# A nanobody against a GCN5-family acetyltransferase: the CDR2 and CDR3 interface

The target surface covered here is mostly helical. Two helices supply small side chains, one exposed phenylalanine and several charged residues, while nearby loops and strands form the rim. The target is a GCN5-family acetyltransferase from Pseudomonadota, a family that transfers acetyl groups from acetyl-CoA. The binder is a nanobody, numbered sequentially along the chain shown. Both the structures and the effects on binding described here are computed by a structure prediction model that scores the interface; nothing has been measured.

Target: MPKIIELSTERLRLRQWRASDTEAFALMSSDPRVMEYLLGPMDAVASFAMQERLTQLISDRGWGFWAMELKETQQFIGFTGLHTPIPELPFSPCIEIGWRLAFDHWGKGYASEAAKAALDFGFNTLQLNEIVSFTALPNLRSQAVMQKLGMQRDAQTFMHPKVAEGHLLQEHCLYRLSKPLNAK

Starting nanobody: QVQLAESGGGLVQAGGSLRLSCAASGRTSDIKVMGWFRQAPGKERDFVAGINVGTGYQYYADSVKGRFTITRDNYKNTLYLQMDSLKPEDTAVYYCKGILYIDIDGGDNDVWGQGTLVTVSS

Predicted starting complex, target first:
């Protein structure tokens, strides 16, 4: 079994998921504010299934979308990390970075802080040459995080293959970050 | 090509018990998580209980903890909900749900049964 890798930042631990995360993740995933640009809220069975999948991916590879925990309170606040997205995306294969936080923890820089640690891991430990991120065009909040991370917006948008044709969230923007020449 | 069929609903007095079944057919090896939901008339569909098919981990809504038990018989590909100490507020159509694959980039492959009615008389 590969060794599970956990990351640490000033305020956050990026760790393997626990059974105790289930209720908080279900509550976060049912919140329409959190899910506004993600095809709407998830029911509890769907959120449970996603948690189990994310848990298994970390167990299988040693890394993935980690549970985010505040060090001060030991509270689960969301997830951040790296993922291999579906092969149907026009720029696949690739490694994406993503994040999702419970609403009460927005506006505190947690997504950027955790995402920076995940980028450093991807470039320095996994030796990736490029990491991408993508979101629906109206999701300006996530785009702002991508910009703060130094990612550059691709000239082309794409239509997400899992979103129904004509849906207002179908068109996505793509951001890319190449491995820095002076990476650590 | 997974189909779910619920059974075992009916009329029961408050304090009574019922056992619901959800028979899965087709490519049942593709099912990763299963669960029960319920919907009273004019209300939103509410989560009741879920189970991970591989690990057996169970999760319950607060309103049913200690009264309801979710189990699965892997040989029969059947999900059960044992409902004890039933209350009139448990009256609803109960739906079985299966999750075949979770796409973290969006969408999931789920399947729903047609539902079975449970009526709890006061």
């Amino acid at each position: 079994m590969p060794k599970i890798i956990e990351l640490s930042t000033e305020r956050l631990r990026l760790r393997q998921w626990r059974a105790s995360d289930t209720e908080a993740f279900a509550l976060m995933s049912s919140d329409p504010r959190v899910m506004e640009y993600l095809l709407g809220p998830m029911d509890a069975v769907a959120s449970f299934a996603m948690q189990e999948r994310l848990t298994q991916l970390i167990s299988d590879r040693g890394w993935g979308f980690w549970a985010m925990e505040l060090k001060e309170t030991q509270q689960f606040i969301g997830f951040t990390g790296l993922h291999t997205p579906i092969p149907e995306l026009p720029f696949s294969p690739c490694i994406e970075i993503g994040w999702r936080l419970a609403f009460d923890h927005w506006g505190k820089g947690y997504a950027s802080e955790a995402a920076k640690a995940a980028l450093d891991f991807g470039f320095n430990t996994l030796q990736l040459n490029e990491i991408v991120s993508f979101t629906a065009l109206p999701n300006l909040r996530s785009q702002a995080v991508m910009q703060k991370l130094g990612m550059q917006r691709d000239a082309q948008t794409f239509m997400h293959p899992k979103v129904a044709e004509g849906h207002l969230l179908q068109e996505h923007c793509l951001y890319r970050l190449s491995k820095p020449l002076n990476a650590k | 090509q997974v189909q779910l069929a619920e059974s075992g609903g009916g009329l029961v007095q408050a304090g009574g018990s019922l056992r619901l079944s959800c028979a899965a057919s087709g490519r049942t090896s593709d099912i990763k998580v299963m669960g029960w939901f319920r919907q009273a008339p004019g209300k939103e569909r509410d989560f009741v209980a879920g189970i991970n098919v591989g690990t057996g981990y169970q999760y319950y809504a607060d309103s049913v903890k200690g009264r309801f038990t979710i189990t699965r018989d892997n040989y029969k590909n059947t999900l059960y909900l044992q409902m004890d100490s039933l209350k009139p507020e448990d009256t609803a159509v109960y739906y079985c749900k299966g999750i075949l694959y979770i796409d973290i980039d969006g969408g999931d492959n789920d399947v729903w049964g047609q539902g079975t009615l449970v009526t709890v008389s006061s």

On the target, Ala19, Thr22, Glu23 and Ala26 lie on one helix. Ala44 to Gln56 supply a longer helical stretch, with Phe48 exposed and Glu52 and Arg53 adding opposite charges. Asp43 sits in the loop just before it. In the starting model, the binder's CDR2 lies over Thr22, Phe48 and Glu52, while its CDR3 runs from Asp43 and Val45 towards Leu54, Phe65 and His83. Binder framework residues Phe37 and Phe47 add contacts around Val45.

Each mutant below is compared with the incumbent, the best design so far.

## CDR2 position 59 and the CDR3 loop

The first mutant carries Tyr59→Asn, in CDR2, and is predicted to bind worse than the starting design. In the incumbent, the binder's Tyr59 packs against the target's Thr22. With Asn59 the model settles on no reliable placement, so there are no new contacts to read. A likely reason is that the small, polar asparagine cannot replace the broad aromatic surface. The incumbent stays.

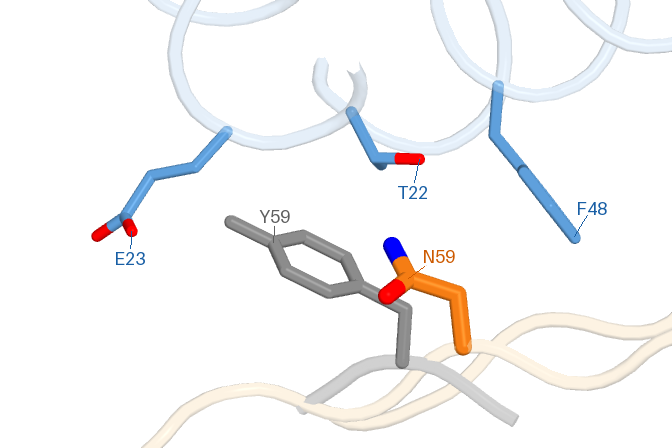
Close-up of Tyr59→Asn, old side chain gray and new one orange, with target residues Thr22, Glu23 and Phe48 in blue. In every panel, a dashed line is a polar contact in that particular model; some don't hold up in repeat predictions, and the text doesn't count them.

Next comes Ile99→Leu, in CDR3, and the predicted effect is negative. The binder's Ile99 sits against the target's Val45 and Ala49. Leucine is just as greasy and about the same size, yet the model loses confidence in the pose. The altered branching of the side chain may matter in this spot, but the contacts cannot confirm it. The starting design remains the incumbent.

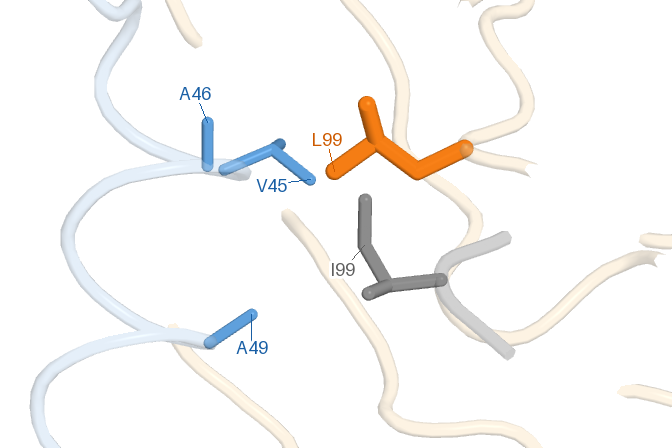
Close-up of Ile99→Leu, with target residues Val45, Ala46 and Ala49.

The substitution Gly107→Ser, late in CDR3, is predicted to improve binding by a large margin. Gly107 only grazes the target's Leu39, and Ser107 does little more, lightly touching Leu39 and Lys162. The clearer changes are elsewhere in the loop. The binder's Ile102 now packs against the target's Ala46, and its backbone hydrogen-bonds to Arg53, while the binder's Asp105 is no longer close to the like-charged Glu96. The gain may therefore come from a better-settled CDR3 rather than from the serine's own contacts. This mutant becomes the incumbent.

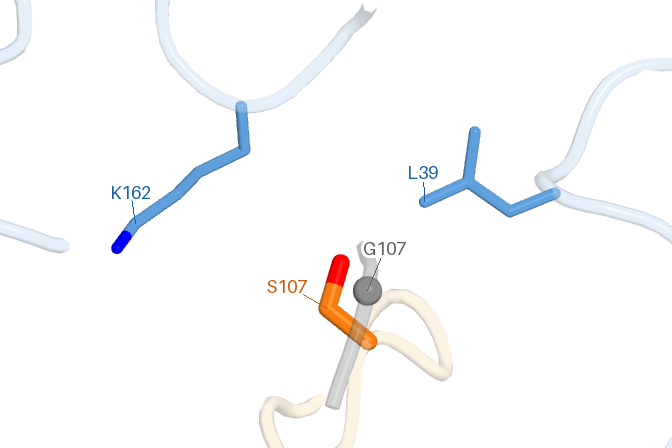
Close-up of Gly107→Ser, with target residues Leu39 and Lys162.

Ile99→Arg returns to the CDR3 position already tried with leucine, and it is predicted to weaken binding severely. The isoleucine it replaces still packs on the target's Val45 and Ala49, and the arginine has no dependable pose. Placing a long, charged side chain against these nonpolar residues is probably costly. As leucine also does worse here, a greasy character alone does not seem to be enough. The Ser107 design stays as the incumbent.

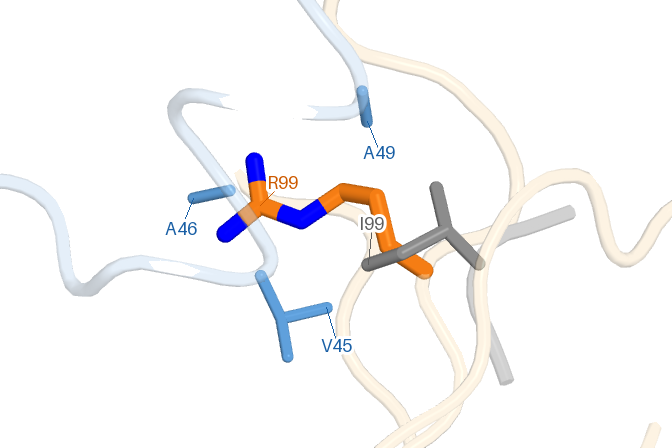
Close-up of Ile99→Arg, with target residues Val45, Ala46 and Ala49.

## CDR1 and the end of CDR3

Val33→Ala, in CDR1, is predicted to be neutral. The binder's Val33 packs on the target's Phe48 and Ala49, and the smaller Ala33 keeps both while also reaching Val45. Some neighbouring CDR2 contacts disappear: Asn52 and Tyr57 no longer pack on Phe48, nor Tyr59 on Thr22. Those losses would suggest a penalty, so the contacts do not explain why the prediction barely moves. The incumbent is unchanged.

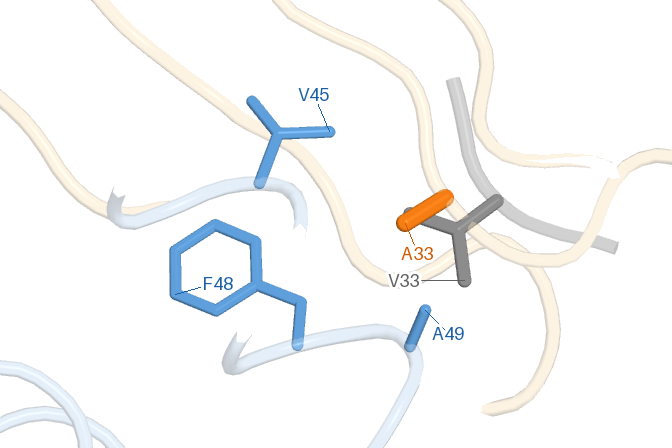
Close-up of Val33→Ala, with target residues Val45, Phe48 and Ala49.

For Asp108→Ser, at the end of CDR3, the predicted effect is again neutral. Asp108 has only a glancing contact with the target's Ala46, and Ser108 has no lasting contact at all. With so little at stake, removing the charge probably has little to disturb. The incumbent is kept.

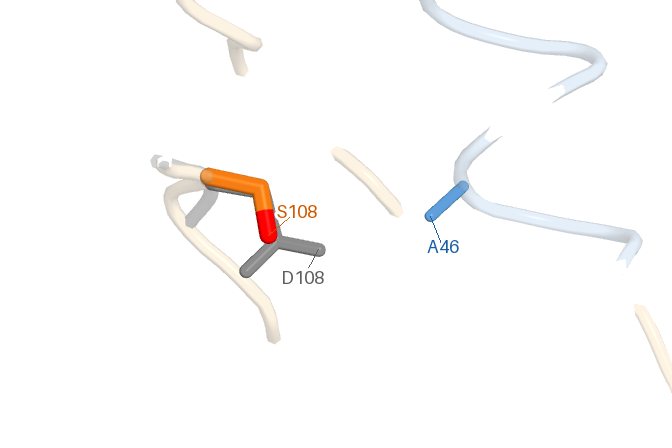
Close-up of Asp108→Ser, with target residue Ala46.

## CDR2 positions 59 and 54

Tyr59→Glu is predicted to be strongly deleterious. The tyrosine packs on the target's Thr22; once it is glutamate, the model finds no trustworthy placement. Asparagine at this position also does worse, which points to the loss of the aromatic ring. The negative charge may add to the problem, since the target's acidic Glu23 is close by. The Ser107 design remains the incumbent.

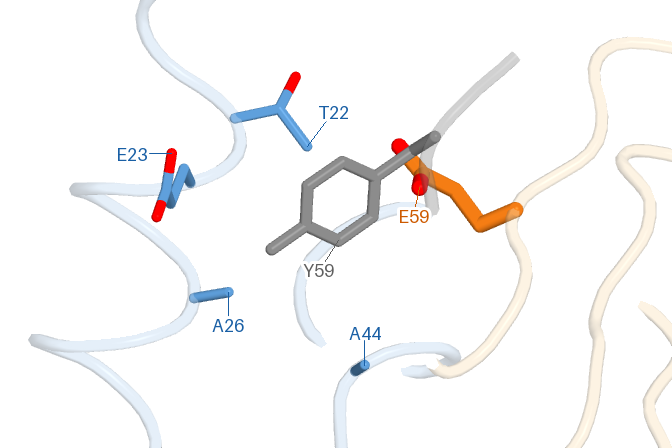
Close-up of Tyr59→Glu, with target residues Thr22, Glu23, Ala26 and Ala44.

With Gly54→Arg, also in CDR2, the mutant is predicted to bind better. Gly54 has no steady contact with the target. Arg54 packs on the target's Glu52 and forms a salt bridge with it, and the binder's Tyr59 gains a contact with Ala26. The simplest inference is that a positive charge finds an unused negative partner. The incumbent now carries Ser107 and Arg54.

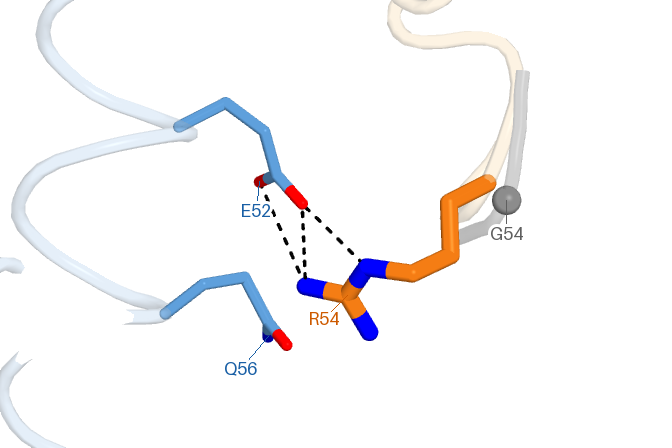
Close-up of Gly54→Arg, with target residues Glu52 and Gln56.

Arg54→Asn, at the same position, is predicted to impair binding. The arginine's packing and salt bridge with the target's Glu52 both vanish, and Asn54 makes no steady contact of its own. The binder's Asn52 now packs on Glu52, but this does not appear to compensate. Losing the positive charge is the likely cause. Arg54 stays in the incumbent.

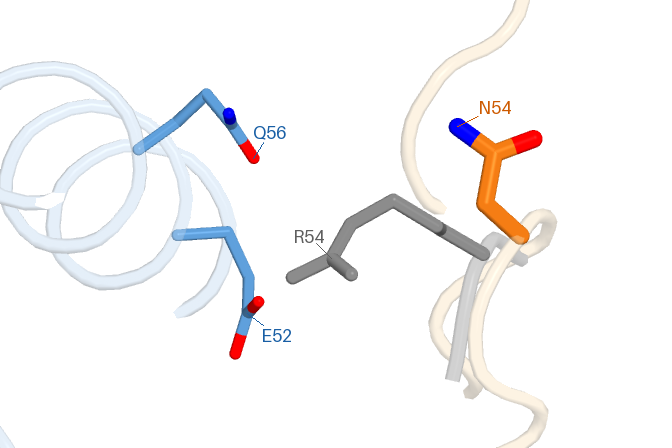
Close-up of Arg54→Asn, with target residues Glu52 and Gln56.

## The start of CDR3 and position 54

Lys97→Ile, at the start of CDR3, has a strongly negative predicted effect. The binder's Lys97 forms a salt bridge with the target's Asp43 and also packs on Val45. Isoleucine could in principle suit the valine, but it cannot pair with the aspartate, and the model no longer places the binder with confidence. The lost charge pairing is the probable reason. The incumbent does not change.

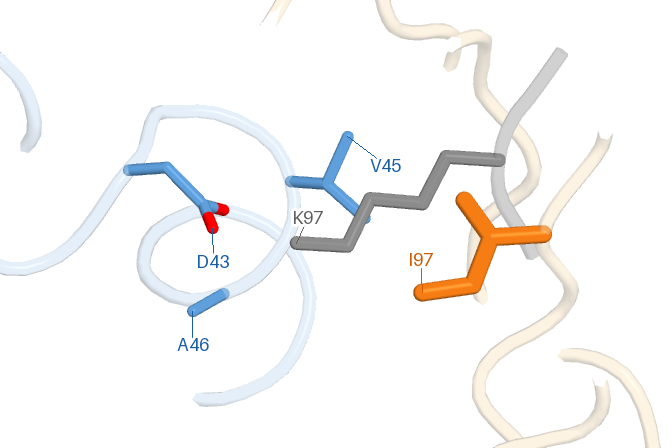
Close-up of Lys97→Ile, with target residues Asp43, Val45 and Ala46.

Arg54→Ser, back in CDR2, is predicted to weaken binding. Where Arg54 packs on and pairs with the target's Glu52, Ser54 only brushes against it, and the binder's Tyr59 loses its contact with Ala26. Like asparagine, serine is short and uncharged, so it probably cannot replace the salt bridge. The incumbent keeps its arginine.

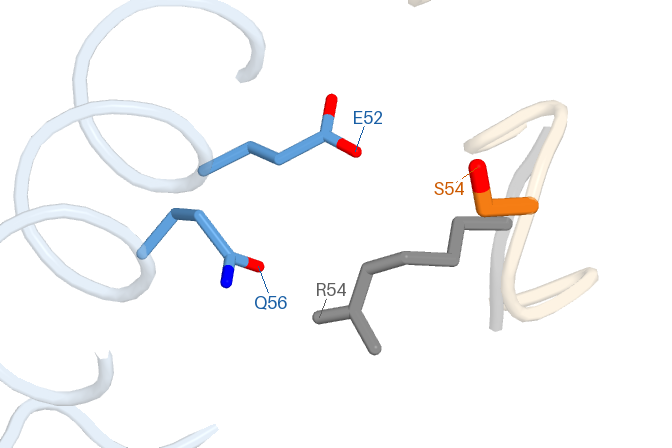
Close-up of Arg54→Ser, with target residues Glu52 and Gln56.

Arg54→Lys retains the positive charge, yet it too is predicted to bind worse. Lys54 loses both the packing and the salt bridge with the target's Glu52 and just skims Gln56. Around it, the binder's Asn52 gains packing on Glu52, Tyr57 loses Thr22, and Ile102 exchanges packing on Arg53 for packing on Met42. Charge alone therefore seems insufficient unless the side chain actually engages Glu52. The incumbent stands.

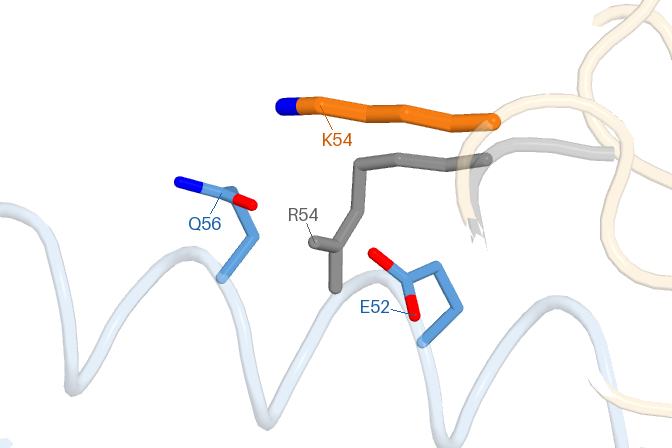
Close-up of Arg54→Lys, with target residues Glu52 and Gln56.

## CDR3 position 106 and CDR2 position 57

Gly106→Ala, in the middle of the CDR3 glycine-containing stretch, is predicted to be strongly deleterious. Gly106 lightly touches the target's Met50, whereas Ala106 packs on Lys162. That local gain comes with wider changes: the binder's Ile102 loses its packing on Ala46 and its backbone hydrogen bond to Arg53, and Asp105 again lies near the like-charged Glu96, although its side chain hydrogen-bonds to the backbone of Ile86. Even one added methyl group may be too much for this part of the loop. The incumbent is retained.

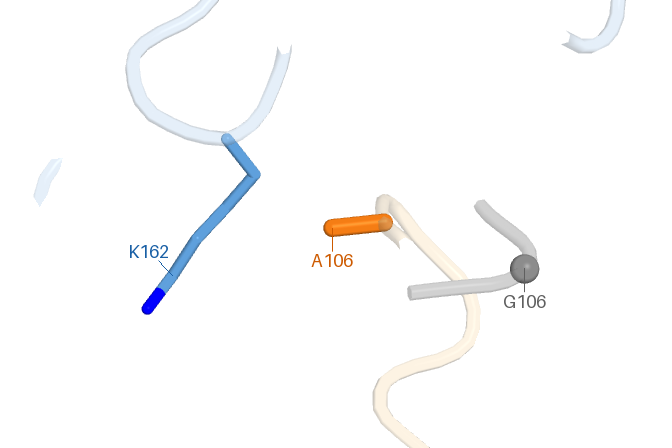
Close-up of Gly106→Ala, the old binder laid onto the new pose, with target residue Lys162.

The substitution Tyr57→Arg, in CDR2, is predicted to strengthen binding greatly. Tyr57 packs on the target's Ala19, Thr22 and Phe48, and its side chain hydrogen-bonds to the backbone of Ala19. Arg57 keeps the packing on Ala19 and Phe48, adds packing and a salt bridge with Glu52, and hydrogen-bonds to Thr22. The binder's Arg54 gives up its own salt bridge with Glu52 and hydrogen-bonds to Gln56 instead, while Asp103 in CDR3 pairs with the target's Arg53. Tyr59 loses its contacts with Glu23 and Ala26. On balance, the added charged and polar contacts probably outweigh the lost ring. The incumbent now carries Ser107, Arg54 and Arg57.

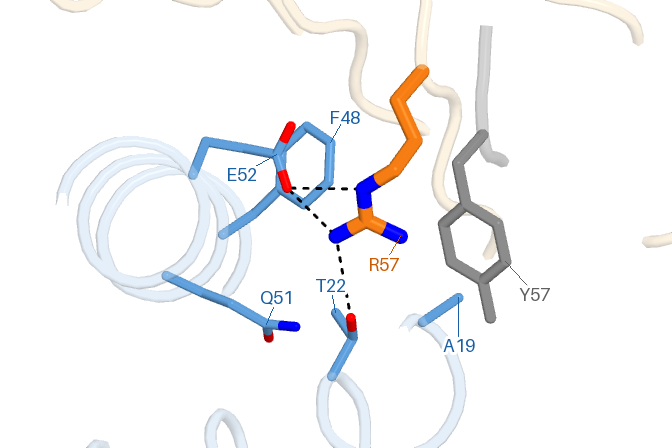
Close-up of Tyr57→Arg, with target residues Ala19, Thr22, Phe48, Gln51 and Glu52.

## CDR2 positions 59 and 51

Tyr59→Trp leaves predicted binding about the same. In the incumbent, the tyrosine packs on the target's Thr22 and Phe48. Trp59 keeps both and adds Ala26 and Ala44, while the binder's Ile104 loses its contact with His83. Keeping a large aromatic ring probably preserves what matters here, though the extra contacts bring no predicted gain. Tyr59 remains in the incumbent.

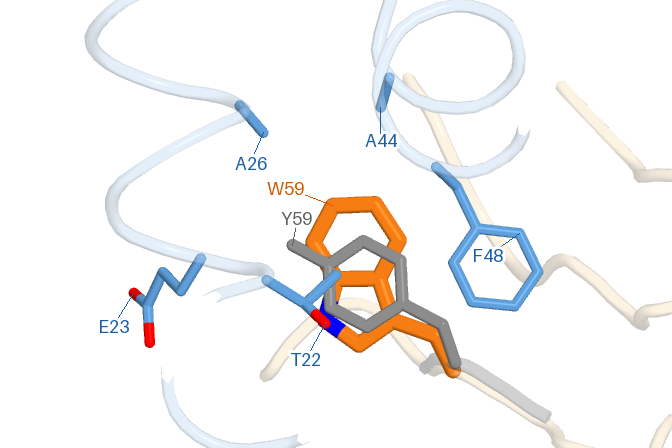
Close-up of Tyr59→Trp, with target residues Thr22, Glu23, Ala26, Ala44 and Phe48.

Ile51→Thr, deeper in CDR2, is predicted to be neutral as well. Both the isoleucine and the threonine only graze the target's Phe48. Since the position contributes so little contact, the change in polarity probably has little effect. The incumbent is not replaced.

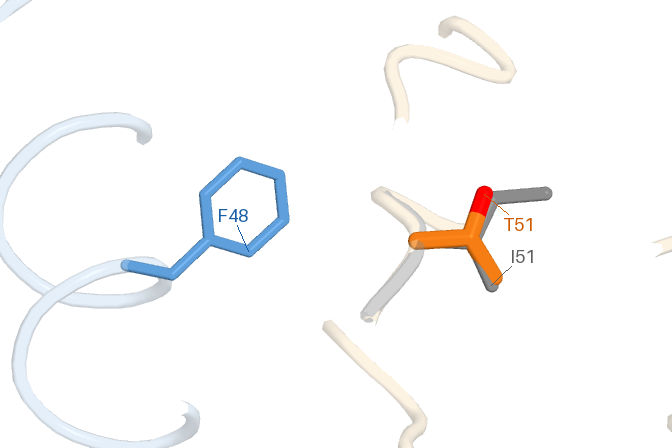
Close-up of Ile51→Thr, with target residue Phe48.

Tyr59→Ser is predicted to impair binding. Ser59 still packs on the target's Phe48 but loses Thr22. A small, polar side chain offers much less surface than tyrosine, which fits the poorer outcome with asparagine and glutamate and the unchanged one with tryptophan. The incumbent holds.

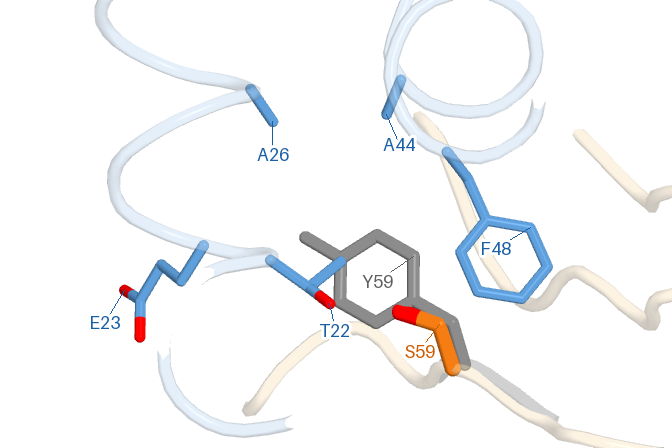
Close-up of Tyr59→Ser, with target residues Thr22, Glu23, Ala26, Ala44 and Phe48.

## The resulting design

The best design overall carries Gly54→Arg, Tyr57→Arg and Gly107→Ser. It is predicted to bind far better than the starting nanobody, and the model is confident in its interface. Whether it binds in reality is unknown.

Best design: QVQLAESGGGLVQAGGSLRLSCAASGRTSDIKVMGWFRQAPGKERDFVAGINVRTGRQYYADSVKGRFTITRDNYKNTLYLQMDSLKPEDTAVYYCKGILYIDIDGSDNDVWGQGTLVTVSS

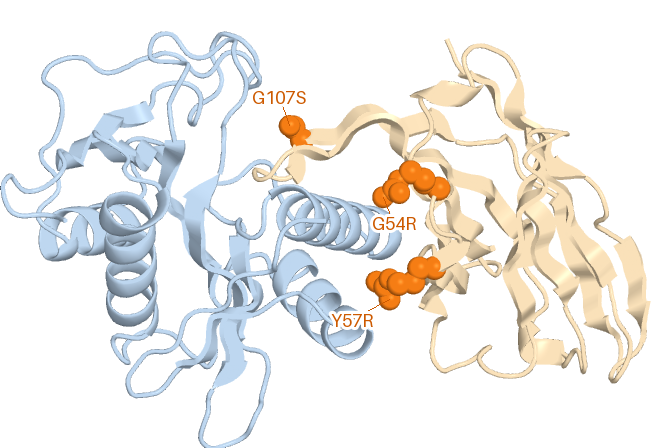
The whole final complex, target pale blue and binder pale orange, with the side chains that differ from the start shown as orange spheres.

## What this target wants from a binder

Around the target's Glu52, the predictions favor arginine in CDR2. Arg57 pairs with Glu52 while packing on Ala19 and Phe48. Arg54 helps before Arg57 is present, and asparagine, serine and lysine all do worse there. Those alternatives are not retested once Arg57 takes over the salt bridge, so how much Arg54 still matters is uncertain.

At position 59, beside Thr22 and Phe48, the predictions favor a large aromatic side chain. Tyrosine and tryptophan are about equal; asparagine, serine and especially glutamate are best avoided.

In CDR3, they favor a positive charge at position 97, facing Asp43, although isoleucine is the only replacement tried. At position 99, against Val45 and Ala49, isoleucine is preferred: leucine does worse and arginine much worse. Further along, Ser107 is favored over glycine, perhaps through the settling of the loop, while Gly106 is best left without a side chain.

Positions 33, 51 and 108 tolerate the single substitutions tried, so they offer room for change but no predicted gain so far. More broadly, the predictions favor matching charge to Asp43 and Glu52, keeping greasy and aromatic surface over the helices, and judging a CDR3 substitution by what the whole loop does, not only by the contacts of the new side chain.